# Substitutions in a minibinder against a Eubacteriales sigma24 subunit

The binder covers a largely helical surface of sigma24, a specialized sigma subunit of DNA-directed RNA polymerase from Eubacteriales. The surface runs from a cluster of aromatic side chains to a stretch of leucine and valine bordered by polar and charged residues.

Target sequence, which may represent one domain: MNKEELSRFIEIEKEIKQIKEELKKIAPEYRKDAVTGSTVSFPYIAHQVKIEGYDYNSFFRKVKKIENRLNKKLEELVDTKDKITDYIYNNIPDSELRQILMYKYIDGKSSKQIGEQMGWTSRTIERRLERWSKSCR

Starting binder, 73 residues: SSMNVDYDAVEELLEDLLAKTDDPEKRAILESMLKIVREQRSKSEITLMMMRRDLLVMPDDPNDLIAIHRVFQ

Predicted complex (target, then binder):
Amino acid sequence: MNKEELSRFIEIEKEIKQIKEELKKIAPEYRKDAVTGSTVSFPYIAHQVKIEGYDYNSFFRKVKKIENRLNKKLEELVDTKDKITDYIYNNIPDSELRQILMYKYIDGKSSKQIGEQMGWTSRTIERRLERWSKSCR
Amino acid sequence: SSMNVDYDAVEELLEDLLAKTDDPEKRAILESMLKIVREQRSKSEITLMMMRRDLLVMPDDPNDLIAIHRVFQ
């Protein structure tokens, strides 16, 4: 497993965050009020506006498309976490190196953050990662 | 495809999320959802789609997003 494959979990997390921001921006619009242009903000479940009087088909088509992308990425996230975890625990005999790799590639910690967690300098963490990377080539 | 939702599973999910949520605004939303689920056993697809959408934008933890996705499949 190479660096690109190991970084995939963090990349998927970033994609999920972006998809959530897209989903937050989609809102239904209520126009049966006496005041033209009234809108309803999140949360939408708490509003008992007469849904039957509006065509929500466009809103729910947009929401469903984005939710399908989100759900695919969530499944990908679970699968990728399992693959990386299995690789680390099956192929890396050194317990400390396993912890470093989990912090880096699953928790997304910097070498400084990993060093603070484990009691080492960031330079030591970086040197161990570099040595491991070279030995895999 | 249409949503085929187990209301007992939805109620359990909402109770679990409420137990770990401290934000008063988010708690109020979860309590409102829980009241709807407990009082209404009908298969209103619009209500469930609104609930799913509102739940998916609320938590930051991907494990909570995964749980929501699996309950509302």

The binder's third helix lies across the middle of the site, with its second helix near target Phe42 and Ile45 and its fourth against target Leu74 and Val78. All structures and binding outcomes here are computed predictions, not measurements. Each design makes substitutions in the parent sequence, meaning the best binder so far, and is compared with it.

## 1. Met33Val/Ser42Asn/Val57Thr

Binder Met33 rests on target Ile45, and Val57 on target Leu23, Lys24 and Phe42; Ser42 has no stable partner. According to the prediction, these substitutions make the binder far worse at holding the target. No reliable pose emerges. A hydroxyl may suit the nonpolar surroundings of position 57 poorly, although its effect is not isolated.

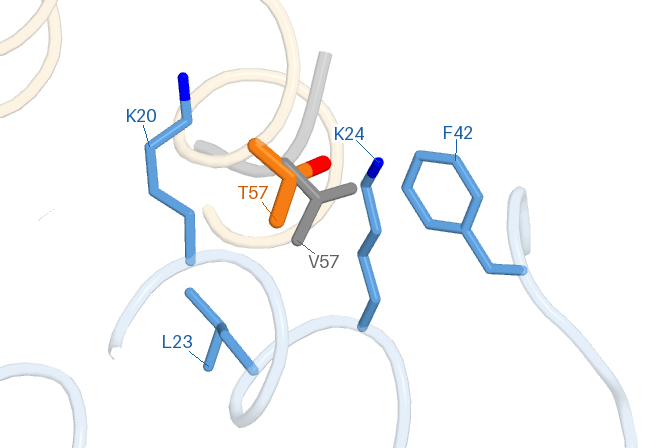
Val57Thr, with the old side chain gray, the new one orange, and target Lys20, Leu23, Lys24 and Phe42 blue. Dashes in these pictures mark polar contacts in a single prediction; the text goes by what most predictions agree on, which may be fewer bonds.

## 2. Ser1Trp/Met49Leu/Ile66Gly

Binder Met49 touches target Phe60, Ile66 covers target Leu74 and Val78, and Ser1 makes no lasting contact. The model indicates a greatly weakened interface and cannot place the binder with confidence. Glycine plausibly both uncovers the hydrophobic patch and destabilizes the fourth helix.

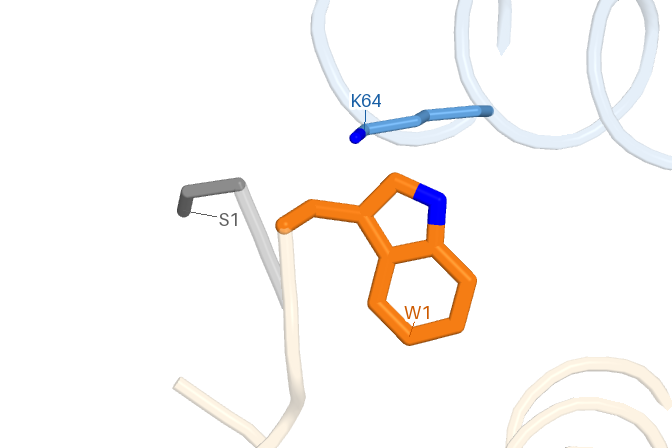
Ser1Trp, overlaid on the parent pose, with target Lys64.

## 3. Ile36Thr/Leu56Phe/Pro59Ile

Binder Ile36 contacts target Ile45, Leu56 lies against target Glu67 and Leu70, and the Pro59 backbone hydrogen-bonds to target Lys20. With these substitutions, predicted affinity rises sharply, and this design becomes the parent sequence.

Phe56 keeps the leucine's partners and also reaches target Leu23. Ile59 preserves the backbone bond, Thr36 leaves the interface, and binder His69 and Arg70 engage target Glu75. The phenyl ring may fill the space between the target leucines better, but the gain belongs to the three substitutions together.

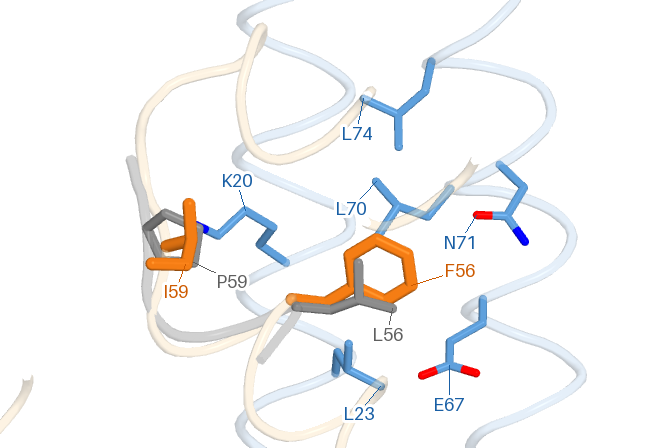
Leu56Phe/Pro59Ile with target Lys20, Leu23, Glu67 and Leu70.

## 4. Met51Gln/Asp54Ile/Val57Ile

Binder Asp54 sits against target Phe42, Pro43 and Tyr44 and hydrogen-bonds to the backbone of target Tyr44 and Ile45. Met51 grazes target Ile45, while Val57 meets target Leu23, Lys24 and Phe42. The prediction is a much poorer hold on the target. Gln51 and Ile54 have no stable partners, and Ile57 loses target Phe42. Removing the polar group at position 54 probably contributes.

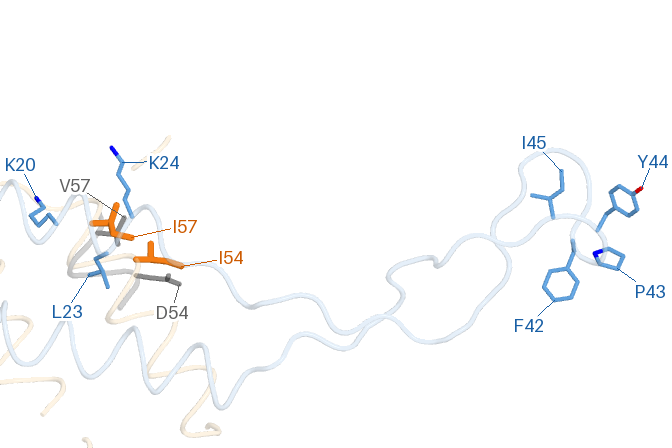
Asp54Ile/Val57Ile with target Leu23, Lys24, Phe42, Tyr44 and Ile45.

## 5. Leu65Phe/His69Val

In the fourth helix, Leu65 touches target Leu74, and His69 hydrogen-bonds to target Asn71 and Glu75. The modeled interface weakens severely, and the binder's placement becomes uncertain. Valine cannot supply those bonds, and phenylalanine may crowd the neighboring target helix.

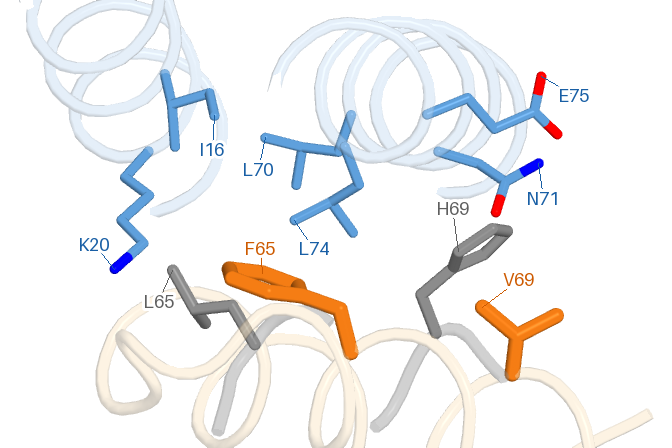
Leu65Phe/His69Val with target Asn71, Leu74 and Glu75.

## 6. Arg53Gly/Met58Ile/Ile66Thr

Binder Arg53 bonds to the backbone of target Leu23 and Ile26 while lying against target Tyr44, Phe59 and Val63. Met58 touches target Phe42, and Ile66 target Leu74 and Val78. With these substitutions, computed affinity falls steeply. No dependable pose results, but glycine presumably empties a well-filled site, while threonine brings polarity to a nonpolar patch.

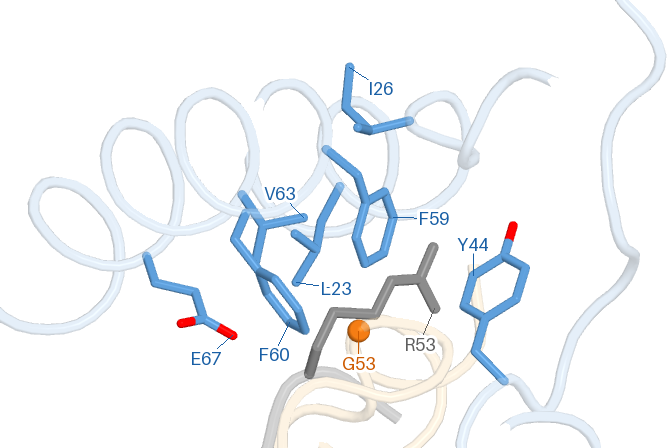
Arg53Gly, overlaid on the parent pose, with target Leu23, Ile26, Tyr44, Phe59 and Val63.

## 7. Ile29Arg/Arg52His/Val57Ser

Binder Ile29 contacts target Phe42 and Pro43, Arg52 forms a salt bridge with target Glu67, and Val57 adjoins target Leu23, Lys24 and Phe42. According to the prediction, the binder holds the target far less well. Its position is unresolved; giving up two hydrophobic side chains and a charge pair together is a likely cause.

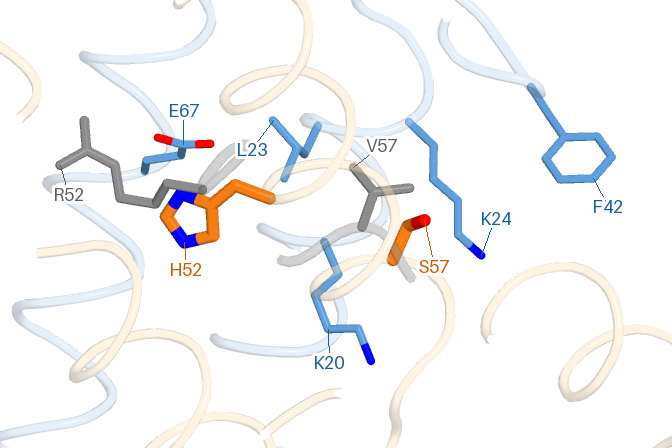
Arg52His/Val57Ser with target Leu23, Lys24, Phe42 and Glu67.

## 8. Phe56Trp/Asp60Ala/Ile66Leu

Binder Phe56 contacts target Leu23, Glu67 and Leu70, Asp60 pairs with target Lys20, and Ile66 covers target Leu74 and Val78. The model says these substitutions greatly weaken the interface. In a shifted pose, Trp56 trades target Leu23 for Asn71 and Leu74, Ala60 loses the salt bridge, and Leu66 keeps both partners. An oversized ring, the missing charge or both may be responsible.

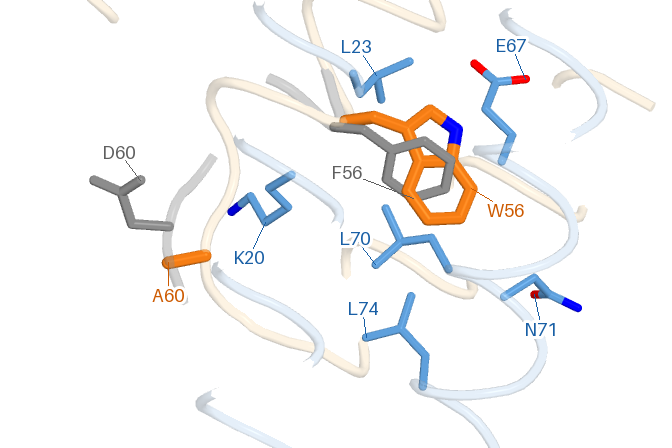
Phe56Trp/Asp60Ala with target Lys20, Leu23, Asn71 and Leu74.

## 9. Met51Asp/Arg53His/Asn63Pro

Binder Met51 and Asn63 only brush target Ile45 and Lys81, respectively, whereas Arg53 bonds to the target backbone at Leu23 and Ile26. Expected affinity drops sharply, and no convincing complex is found. Histidine may be too short to reach that backbone, and proline could disturb the fourth helix.

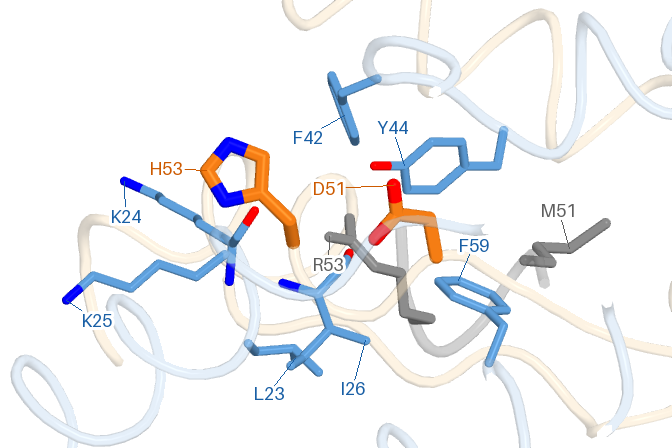
Met51Asp/Arg53His, overlaid on the parent pose, with target Leu23, Ile26, Phe42 and Tyr44.

## 10. Phe56Val/Val57Asp

These adjacent binder residues share target Leu23, with Phe56 also meeting target Glu67 and Leu70, and Val57 target Lys24 and Phe42. The pair is predicted to make the binder much worse at holding the target. There is no trustworthy pose to inspect, but shrinking one side chain and charging the other probably disrupts the hydrophobic center.

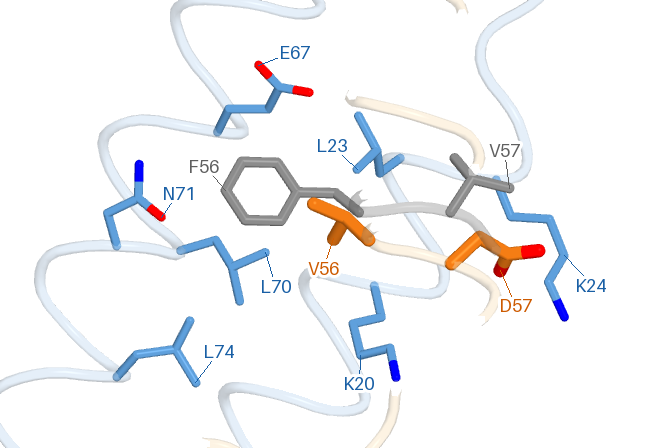
Phe56Val/Val57Asp with target Leu23, Lys24, Glu67 and Leu70.

## 11. Met50Leu/Phe56Lys

Binder Met50 nestles among target Tyr44, Tyr56, Phe59 and Phe60, while Phe56 spans target Leu23, Glu67 and Leu70. In the model, the interface becomes far weaker. Leu50 loses both tyrosines, and Lys56 loses target Leu23 while forming a salt bridge with target Glu67. The new charge pair apparently cannot make up for the lost packing.

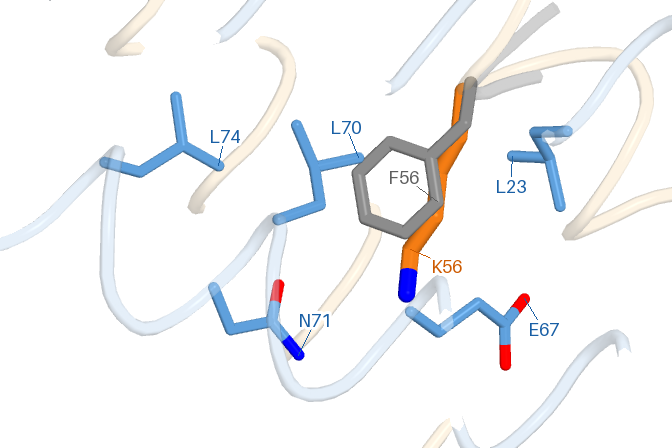
Phe56Lys with target Leu23, Glu67 and Leu70.

## 12. Phe56Tyr/Met58His

Binder Phe56 lies against target Leu23, Glu67 and Leu70, and Met58 against target Phe42. With these substitutions, predicted affinity falls. Tyr56 retains the ring's contacts and adds a hydrogen bond to target Asn71, but His58 disengages, the pose moves, and binder His69 loses target Glu75. These losses may outweigh the added bond.

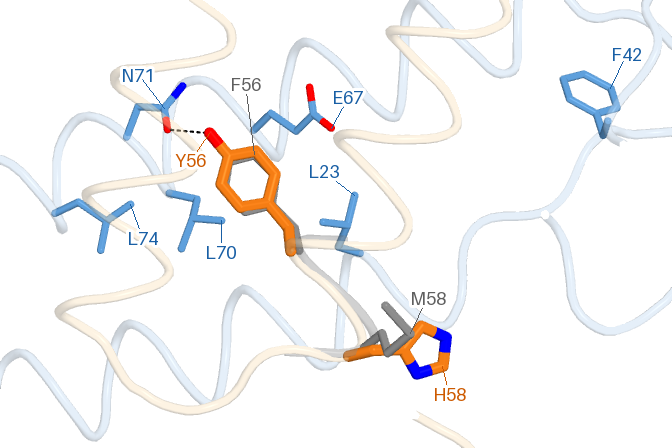
Phe56Tyr/Met58His with target Leu23, Phe42, Leu70 and Asn71.

## 13. Ser1Met/Asp54Glu

Binder Ser1 grazes target Lys64, and Asp54 bonds to the backbone of target Tyr44 and Ile45. According to the prediction, the binder holds the target about equally well, and the parent sequence is retained. In an altered pose, Glu54 bonds instead to target Tyr30, while binder Met33, Thr47 and Met50 gain target Phe42. The new contacts may offset those lost.

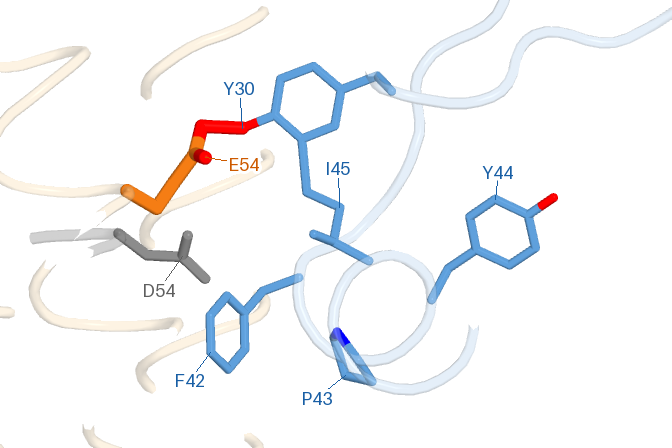
Asp54Glu with target Tyr30, Phe42, Tyr44 and Ile45.

## 14. Ile66Leu/His69Arg

Binder Ile66 covers target Leu74 and Val78, and His69 bonds to target Asn71 and Glu75. The model says the substitutions weaken the interface. Leu66 keeps the same partners. Arg69 forms a salt bridge with target Glu75 but lacks the bond to target Asn71, and binder Arg70 loses its own bridge. The two arginines may compete for one carboxylate.

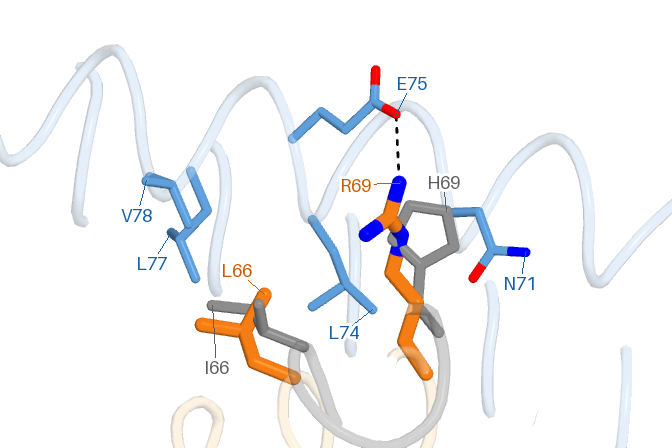
Ile66Leu/His69Arg with target Asn71, Leu74, Glu75 and Val78.

## 15. Ile46Pro/His69Ser

Ile46, early in the third helix, touches target Phe60, while His69 contacts target Asn71 and Glu75. With these substitutions, computed affinity rises, and both enter the parent sequence.

Pro46 still meets target Phe60, and Ser69 keeps only the hydrogen bond to target Asn71. The contacts alone do not explain the gain. Proline may stabilize the start of the helix, or serine may supply the bond with less crowding.

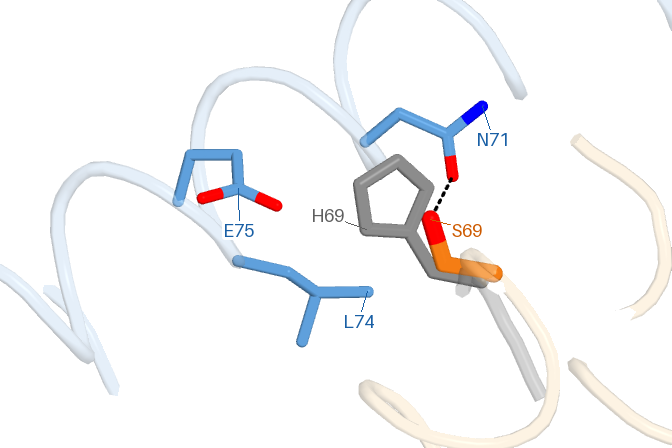
His69Ser with target Asn71, Leu74 and Glu75.

## 16. Arg53Tyr/Pro62Ser/Ile66Val

Binder Arg53 bonds to the backbone of target Leu23, Lys24 and Ile26 and leans on target Tyr44 and Val63. Pro62 touches target Leu77, and Ile66 target Leu74 and Val78. The prediction is a better hold on the target, and all three substitutions are carried forward.

Tyr53 keeps the bonds to target Leu23 and Ile26 and adds packing against target Phe42 and Phe59. Ser62 hydrogen-bonds to target Glu13, and Val66 preserves the isoleucine's contacts. Tyrosine plausibly suits this site by offering a ring to the aromatic cluster and a hydroxyl to the backbone, although its contribution is not isolated.

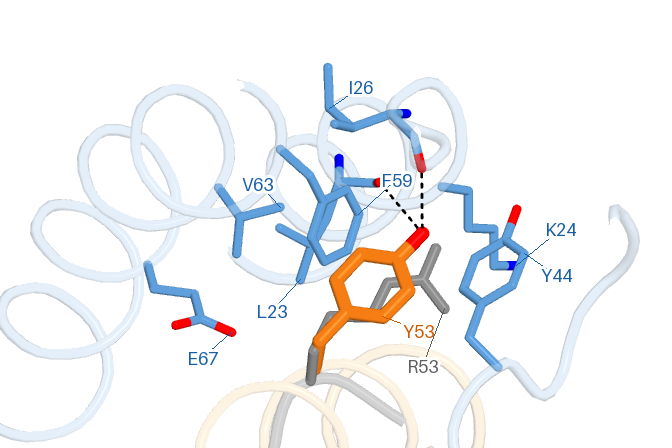
Arg53Tyr with target Leu23, Ile26, Tyr44, Phe59 and Val63.

## 17. Pro46Tyr/Phe56Asn/Gln73Leu

Binder Pro46 touches target Phe60, Phe56 contacts target Leu23, Glu67 and Leu70, and Gln73 has no stable partner. The modeled interface is much weaker. Asn56 bonds to target Glu67 but loses target Leu23, Tyr46 adds a bond to the backbone of target Tyr44, and Leu73 stays unengaged. Polar bonds again seem a poor exchange for the phenyl ring.

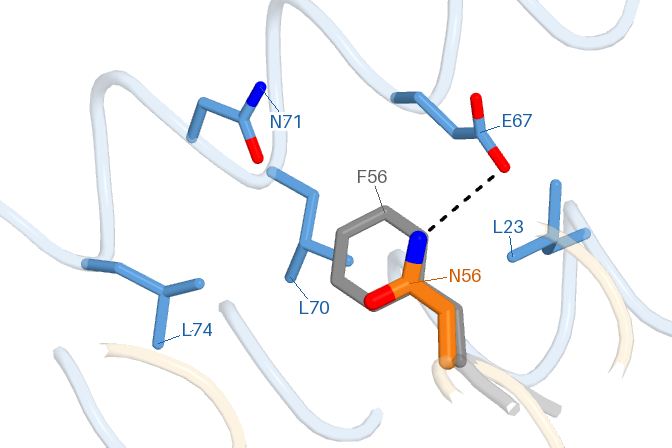
Phe56Asn with target Leu23, Glu67 and Leu70.

## 18. Ser1Gln/Pro46Ala/Asp54Glu

Binder Ser1 is unengaged, Pro46 meets target Phe60, and Asp54 bonds to the backbone of target Tyr44 and Ile45. Predicted affinity stays about where it was, so the parent sequence stands. Ala46 keeps the contact, Glu54 keeps the backbone bonds, and Gln1 only skims target Lys64. Either acidic residue appears acceptable at position 54.

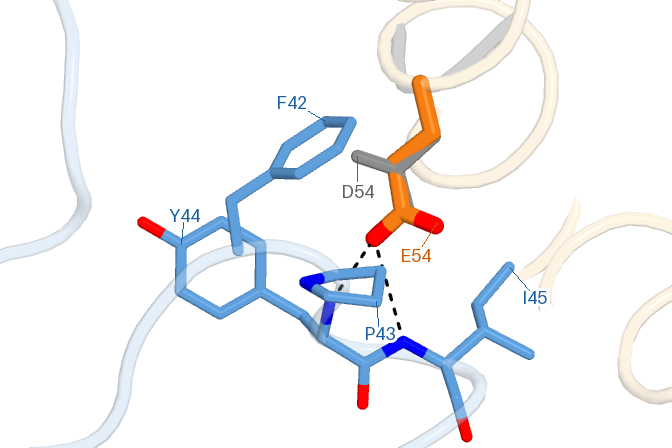
Asp54Glu with target Phe42, Pro43, Tyr44 and Ile45.

## 19. Ser1Trp/Met50Phe

Binder Ser1 makes no lasting contact, whereas Met50 is surrounded by target Tyr44, Ile45, Tyr56, Phe59 and Phe60. The model says these substitutions severely weaken the interface, and it finds no reliable pose. A rigid ring may not fit where flexible methionine does, though an effect of Trp1 cannot be excluded.

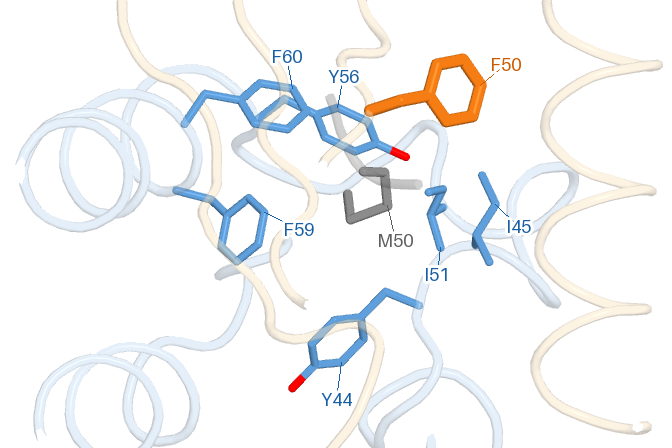
Met50Phe, overlaid on the parent pose, with target Tyr44, Ile45, Tyr56, Phe59 and Phe60.

## What the target favors

The best overall is design 16, which is predicted to bind far better than the starting binder and has a confidently modeled interface. It carries Ile36Thr/Ile46Pro/Arg53Tyr/Leu56Phe/Pro59Ile/Pro62Ser/Ile66Val/His69Ser.

Final binder: SSMNVDYDAVEELLEDLLAKTDDPEKRAILESMLKTVREQRSKSEPTLMMMRYDLFVMIDDSNDLVAISRVFQ

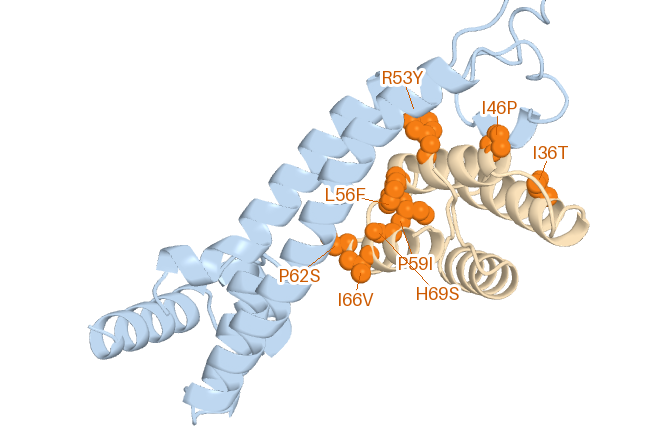
The final complex, with the target pale blue, the binder pale orange, and side chains that differ from the start as orange spheres.

Because substitutions come in groups, preferences at single positions are inferences. The predictions favor an interface carried by the binder's third helix: flexible Met50 in the aromatic cluster, Tyr53 combining packing with bonds to the target backbone, Phe56 spanning target Leu23 and Leu70, and small, nonpolar Val57 beside target Phe42. Position 54 accepts aspartate or glutamate, and position 46 proline or alanine.

Around this core, the favored design retains salt bridges from binder Arg52, Asp60 and Arg70 to target Glu67, Lys20 and Glu75, respectively. Its fourth helix covers target Leu74 with aliphatic Leu65 and Val66, flanked by small hydrogen-bonding side chains at positions 62 and 69.

The predictions argue against leucine or phenylalanine at binder position 50, glycine or histidine at 53, a nonpolar residue at 54, smaller, bulkier or more polar replacements for Phe56, and polar residues at 57 or 66. They generally disfavor gaining a hydrogen bond or salt bridge at the expense of close hydrophobic packing.